Interviewer: The target is the bacterial flagellar protein FlbD, or possibly one domain of it: MITVTRLNNSALVINPDLIISIEETPDTIITLSNGEKITVQEEVKEVIRRVIDFRRCIFNPSLPIE

The starting design is a minibinder of 94 residues: SAALYRRLRRYRRQRDHYTRRELRLFAIIADIFDELFELLAGPDKGRQAARLLALIRLLAGKQDEADRVIAKNARWVRKIRRTERQIERVEANQ

In silico complex, binder last:
Amino acid sequence: MITVTRLNNSALVINPDLIISIEETPDTIITLSNGEKITVQEEVKEVIRRVIDFRRCIFNPSLPIE
Amino acid sequence: SAALYRRLRRYRRQRDHYTRRELRLFAIIADIFDELFELLAGPDKGRQAARLLALIRLLAGKQDEADRVIAKNARWVRKIRRTERQIERVEANQ
Repeated sequence: MITVTRLNNSALVINPDLIISIEETPDTIITLSNGEKITVQEEVKEVIRRVIDFRRCIFNPSLPIE
Repeated sequence: SAALYRRLRRYRRQRDHYTRRELRLFAIIADIFDELFELLAGPDKGRQAARLLALIRLLAGKQDEADRVIAKNARWVRKIRRTERQIERVEANQ
């Protein structure tokens, strides 16, 4: 899950696996798999960085060593 | 006990096979992260988001594959440890 900020400053939690596209025109608009469009304050690169950080945090590879 | 040692060698080969697959997958995952961070550092173009999302989906798939390989490797490690204990019991009761 990632947190983004709507234009009214309210927080919104999004499952990044549901993101279909992210556009900048000029606001950042996130389109979800259900067709819902969400306008957020964060720039496109910041939303993407949060998605990447999410994928890093949930991946805990460990080698079976002894 | 010759049969136990043959079994142990077989299990160790399987463990080594999955360990090599894990390491290859980790290298691929690291390369995908490197590419993602390079694209984020570059110019912000409207079409960059589509490329980044496609790479994130590829990353998710490789992470899922790695989780499965890790689980398989852990099963072989447990079989090895169980066989080692069997050998110890047999040799202690000569």

Where do the two meet?

Designer: Two binder helices lie against a target helix carrying the hydrophobic I48, V51 and I52 and the positively charged K45, R49, R55 and R56. The site also takes in target residues I19 to I22 and a tail running from F59 to E66. All structures and binding effects here are computed predictions, not experimental measurements.

Interviewer: How does the first swap, Q63W, fare?

Designer: It is predicted to weaken binding greatly. Q63, in the binder's second helix, hydrogen-bonds to both the backbone and side chain of target R55 and rests against target F59. Tryptophan is much larger and lacks glutamine's amide, so it probably cannot reproduce those bonds. The variant has no reliable placement on the target.

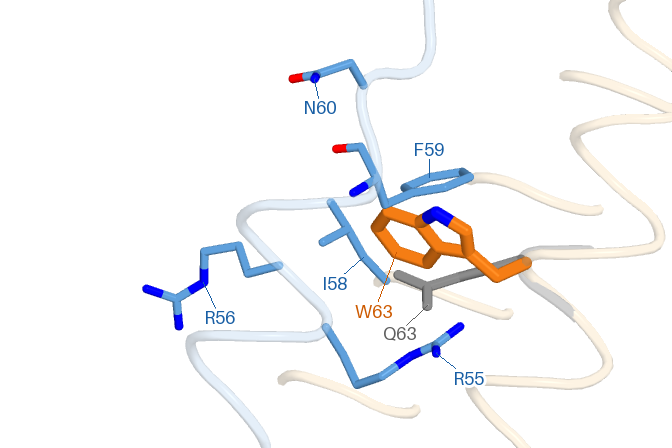
Q63W is overlaid on the starting pose near target R55 and F59, with the old side chain gray, the new one orange and target residues blue. Dashes in these pictures mark polar contacts in a single prediction; the text goes by what most predictions agree on, which may be fewer bonds.

Interviewer: What about L36Y?

Designer: That variant underperforms badly in silico. L36, in the binder's first helix, sits against target I52, while the tyrosine version yields no trustworthy complex. A long ring with a polar hydroxyl may be hard to fit into this hydrophobic spot.

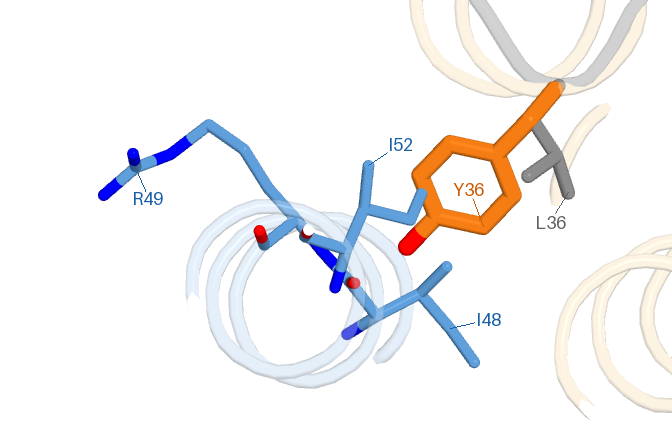
L36Y is laid onto the starting pose beside target I48, R49 and I52.

Interviewer: And E22A?

Designer: Predicted binding is far weaker. E22, in the first helix, has no steady target contact in the starting design, yet with alanine the binder's placement becomes uncertain. The contacts do not explain this.

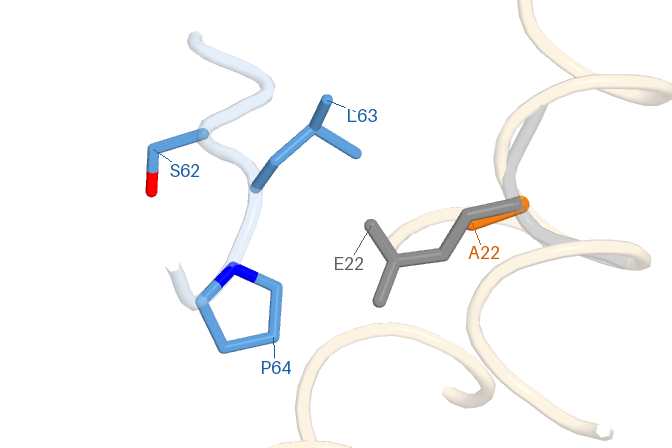
E22A is shown on the starting pose with target S62, L63 and P64.

Interviewer: What does P43Q do?

Designer: It leaves predicted binding about the same. P43 lies in the loop between the binder's helices and has no lasting contact with the target. Glutamine only grazes target K45, which seems to add little.

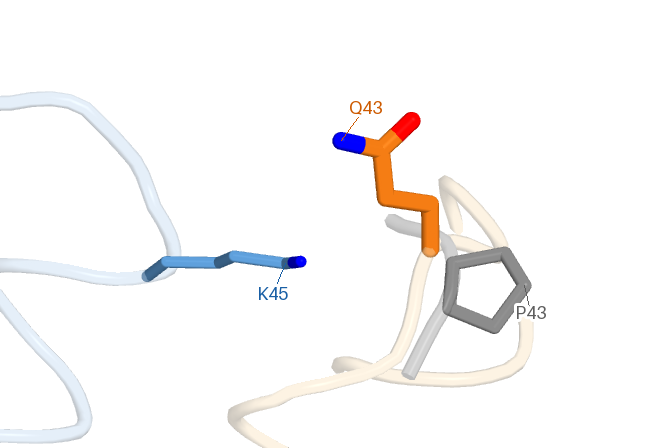
P43Q appears next to target K45.

Interviewer: How about T83A?

Designer: This variant is level with the start in silico. Neither threonine nor alanine at this second-helix position holds a contact with the target, which fits the lack of change.

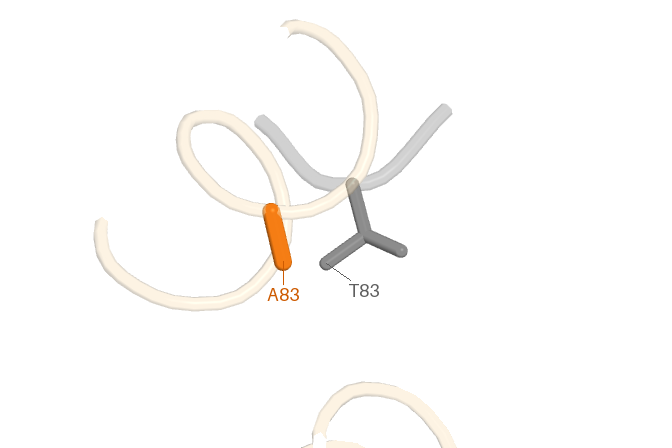
T83A is shown with no target residue near enough to draw.

Interviewer: What happens with L52W?

Designer: It underperforms by a wide margin in silico. Binder L52, in the second helix, nestles against target I48. With tryptophan there is no dependable pose, perhaps because the double ring crowds a space that suits leucine.

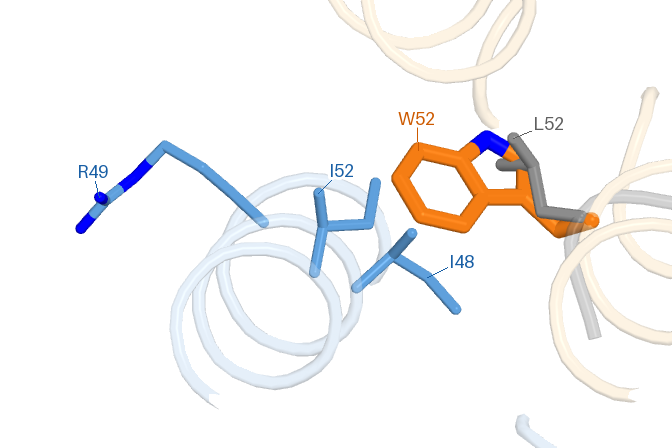
L52W is overlaid on the starting pose near target I48, R49 and I52.

Interviewer: And Q63F?

Designer: It is predicted to weaken binding sharply. Phenylalanine's side chain cannot make glutamine's hydrogen bonds to target R55, and the complex is again uncertain. Both aromatic swaps suggest that a ring near target F59 is no substitute for those bonds, though added bulk may also matter.

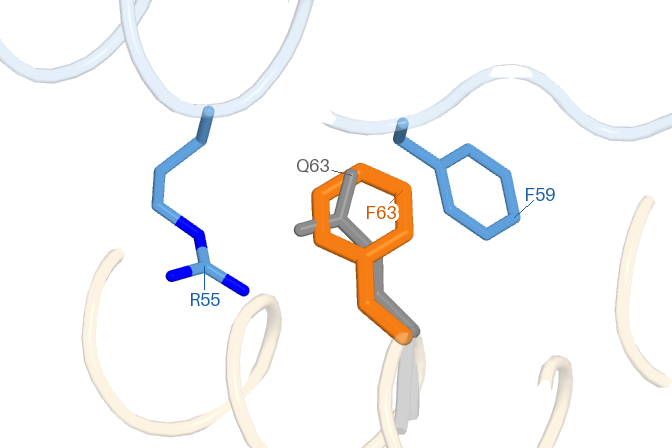
Q63F is placed on the starting pose beside target R55 and F59.

Interviewer: How does L40Q compare?

Designer: It falls far below the start in silico. L40, at the end of the binder's first helix, lies against target K45, R49 and I52, and its backbone hydrogen-bonds to K45. The variant has no convincing pose. Glutamine could in principle keep a backbone bond, so lost hydrophobic packing is the likelier cause.

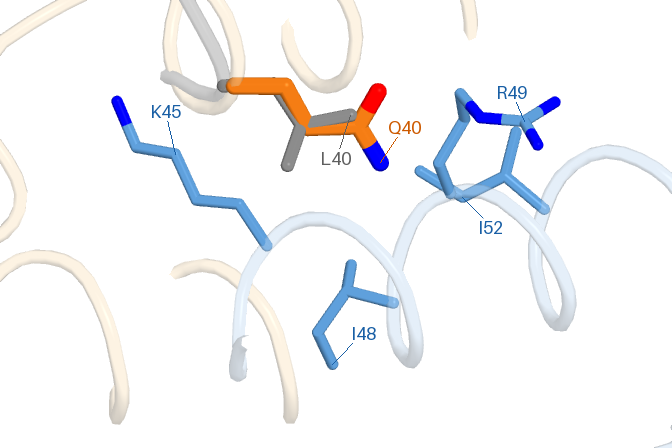
L40Q is shown on the starting pose among target K45, I48, R49 and I52.

Interviewer: What is the prediction for L59I?

Designer: A large loss of predicted binding. Binder L59, in the second helix, leans on target R55, and the isoleucine variant cannot be placed reliably. The two side chains are the same size, but isoleucine branches closer to the backbone, so shape may be what matters.

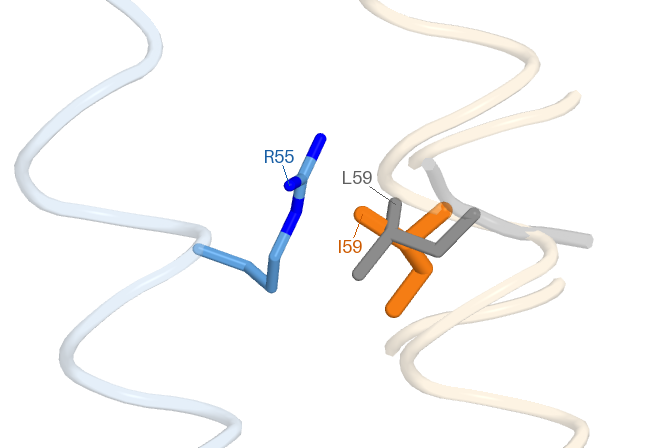
L59I is laid onto the starting pose next to target R55.

Interviewer: And P43A?

Designer: It makes no real difference in silico. Like glutamine, alanine just brushes target K45, where proline has no steady contact. This loop position appears tolerant.

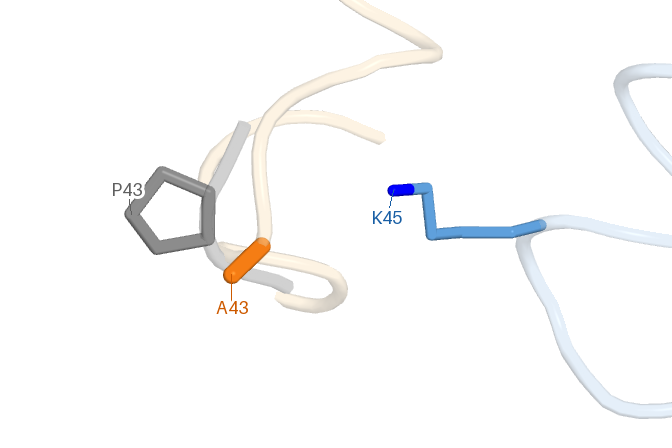
P43A is shown with target K45.

Interviewer: What about D44E?

Designer: The variant underperforms heavily in silico. D44, in the binder's loop, has only a glancing contact with target K45, and glutamate leaves the pose unresolved despite keeping the charge. So faint a contact does not account for the loss, though the shorter aspartate might help shape the loop. The start remains the best design so far.

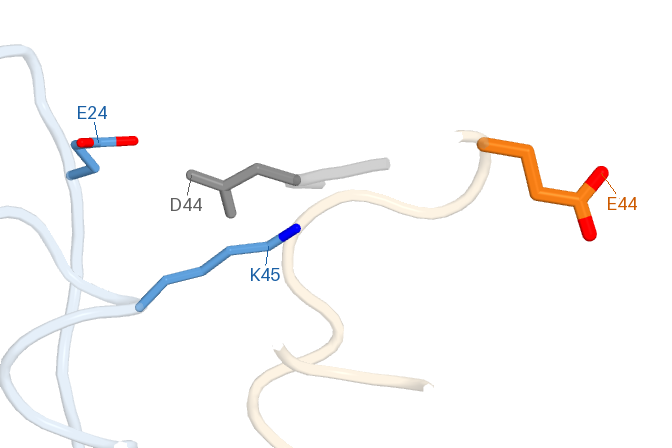
D44E is overlaid on the starting pose near target E24 and K45.

Interviewer: How does F37E fare?

Designer: It outperforms the start in silico. F37, in the binder's first helix, lies against target I52 and R56, whereas glutamate forms salt bridges with target R49 and R56. Pairing a negative charge with these arginines appears to be worth more than the ring's packing. F37E is carried forward in the best design so far.

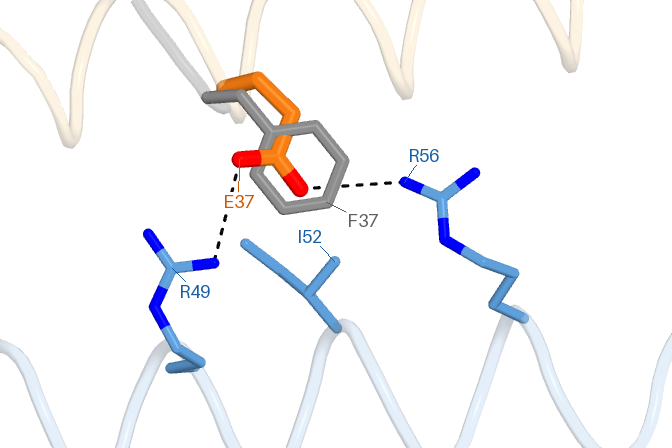
F37E is shown with target R49, I52 and R56.

Interviewer: With that in place, what does R81A do?

Designer: Predicted binding is essentially unchanged. R81, in the binder's second helix, scarcely reaches target E66, and alanine has no steady contact, so there seems little to lose. R81 stays.

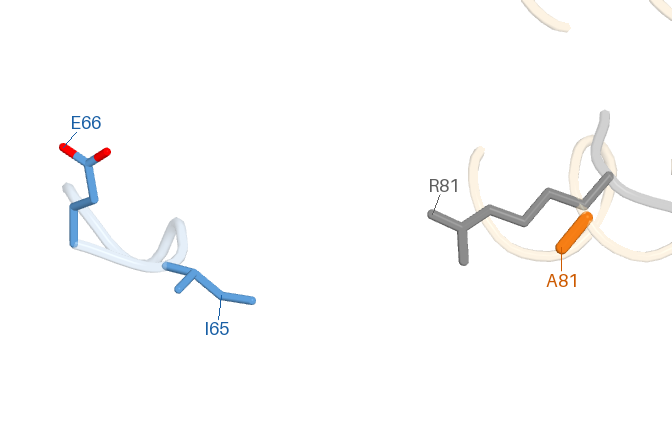
R81A appears near target I65 and E66.

Interviewer: And L53Y?

Designer: It is predicted to weaken binding relative to the F37E design. L53, in the binder's second helix, fits against target I19, S21, I22 and I48. Tyrosine contacts I19, I20 and I22 and hydrogen-bonds to the backbone of I19, but gives up S21 and I48. Binder R57 also loses its own bond to that backbone. The losses seem to outweigh the gains, and leucine is kept.

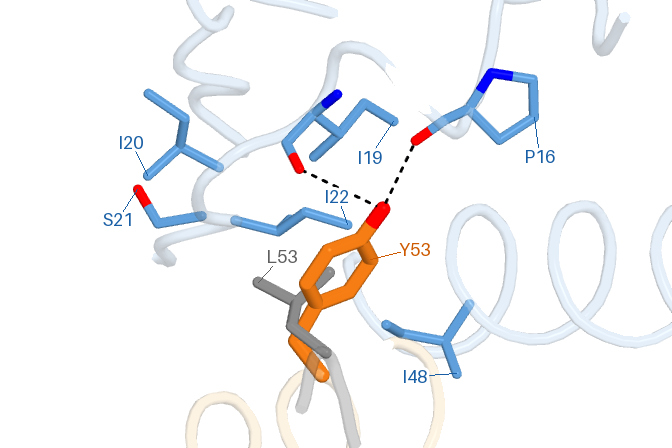
L53Y is shown among target I19, I20, S21, I22 and I48.

Interviewer: What happens with E84K?

Designer: It is predicted to strengthen binding greatly. E84, in the binder's second helix, has no steady target contact, but lysine forms a salt bridge with target E66. Elsewhere, binder R12 gains a salt bridge to E66, binder I80 settles against it, and binder V77 meets target P64. Reversing the charge probably lets the acidic end of the target's tail lie along the binder. The best design so far now carries F37E+E84K.

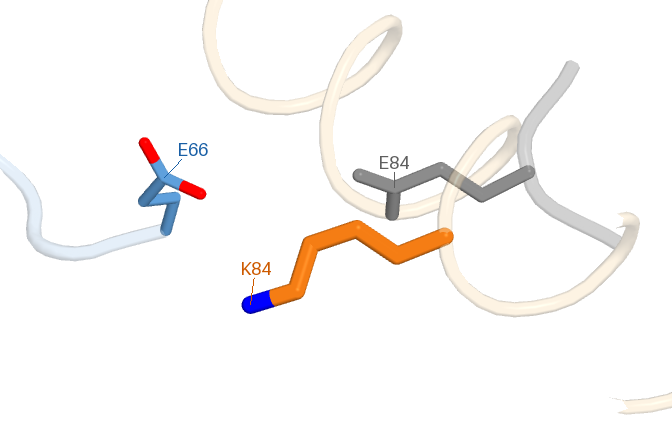
E84K is shown beside target E66.

Interviewer: And E22A on that design?

Designer: Here it outperforms the best design so far in silico, and it is kept. In this background binder E22 touches target L63, and alanine preserves that contact. Binder I70 gains contacts with target P61 and L63, and binder N73 with L63. A small, uncharged side chain may let that leucine settle closer. The same swap is strongly unfavorable in the starting design's prediction, so its benefit may depend on the tail already being held.

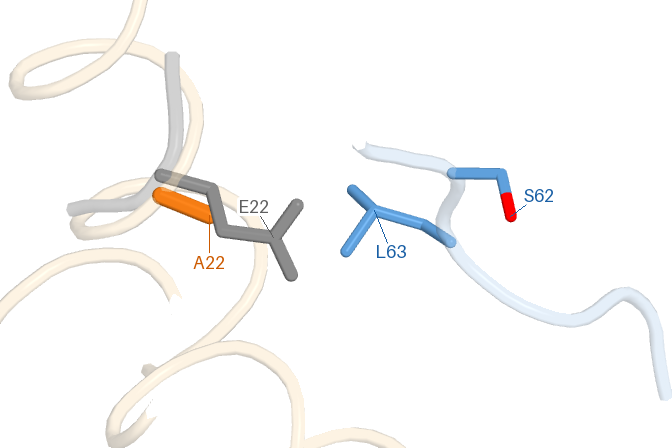
E22A is shown with target S62 and L63.

Interviewer: Which design ranks best overall?

Designer: F37E+E84K+E22A, which far outperforms the start in silico and has a confidently predicted interface: SAALYRRLRRYRRQRDHYTRRALRLFAIIADIFDELEELLAGPDKGRQAARLLALIRLLAGKQDEADRVIAKNARWVRKIRRTKRQIERVEANQ

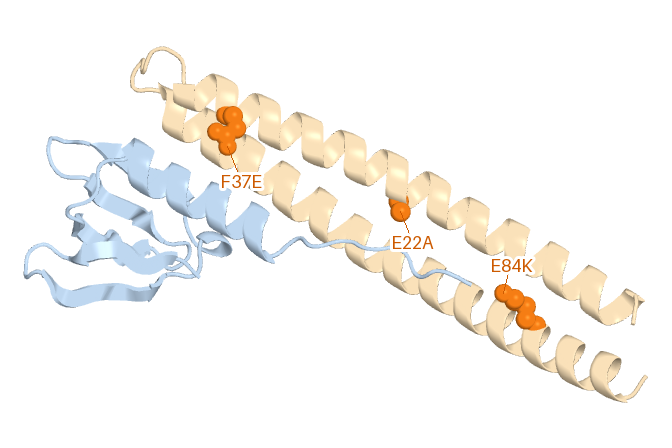
The whole final complex has the target in pale blue and the binder in pale orange, with side chains that differ from the start as orange spheres.

Interviewer: So what does this target want from a binder?

Designer: The predictions favor a closely fitted hydrophobic core with complementary charges around it. Binder leucines 36, 40, 52, 53 and 59 line the target helix around I48, I52 and R55, joined by binder F33 and I56, which are not varied here. Position 63 favors glutamine, which hydrogen-bonds to target R55, and position 37 favors glutamate, which pairs with target R49 and R56.

Along the tail, the predictions favor lysine at binder position 84, which joins binder R12 and R15 around target E66. Once the tail is held, a small alanine at position 22 suits target L63, while binder F26 and I70 cover target P61 and L63.

They argue against aromatic rings at binder positions 36, 52, 53 and 63, a polar glutamine at 40, and even the conservative swaps L59I and D44E. Binder positions 43, 81 and 83 tolerate the swaps tried, with no predicted gain.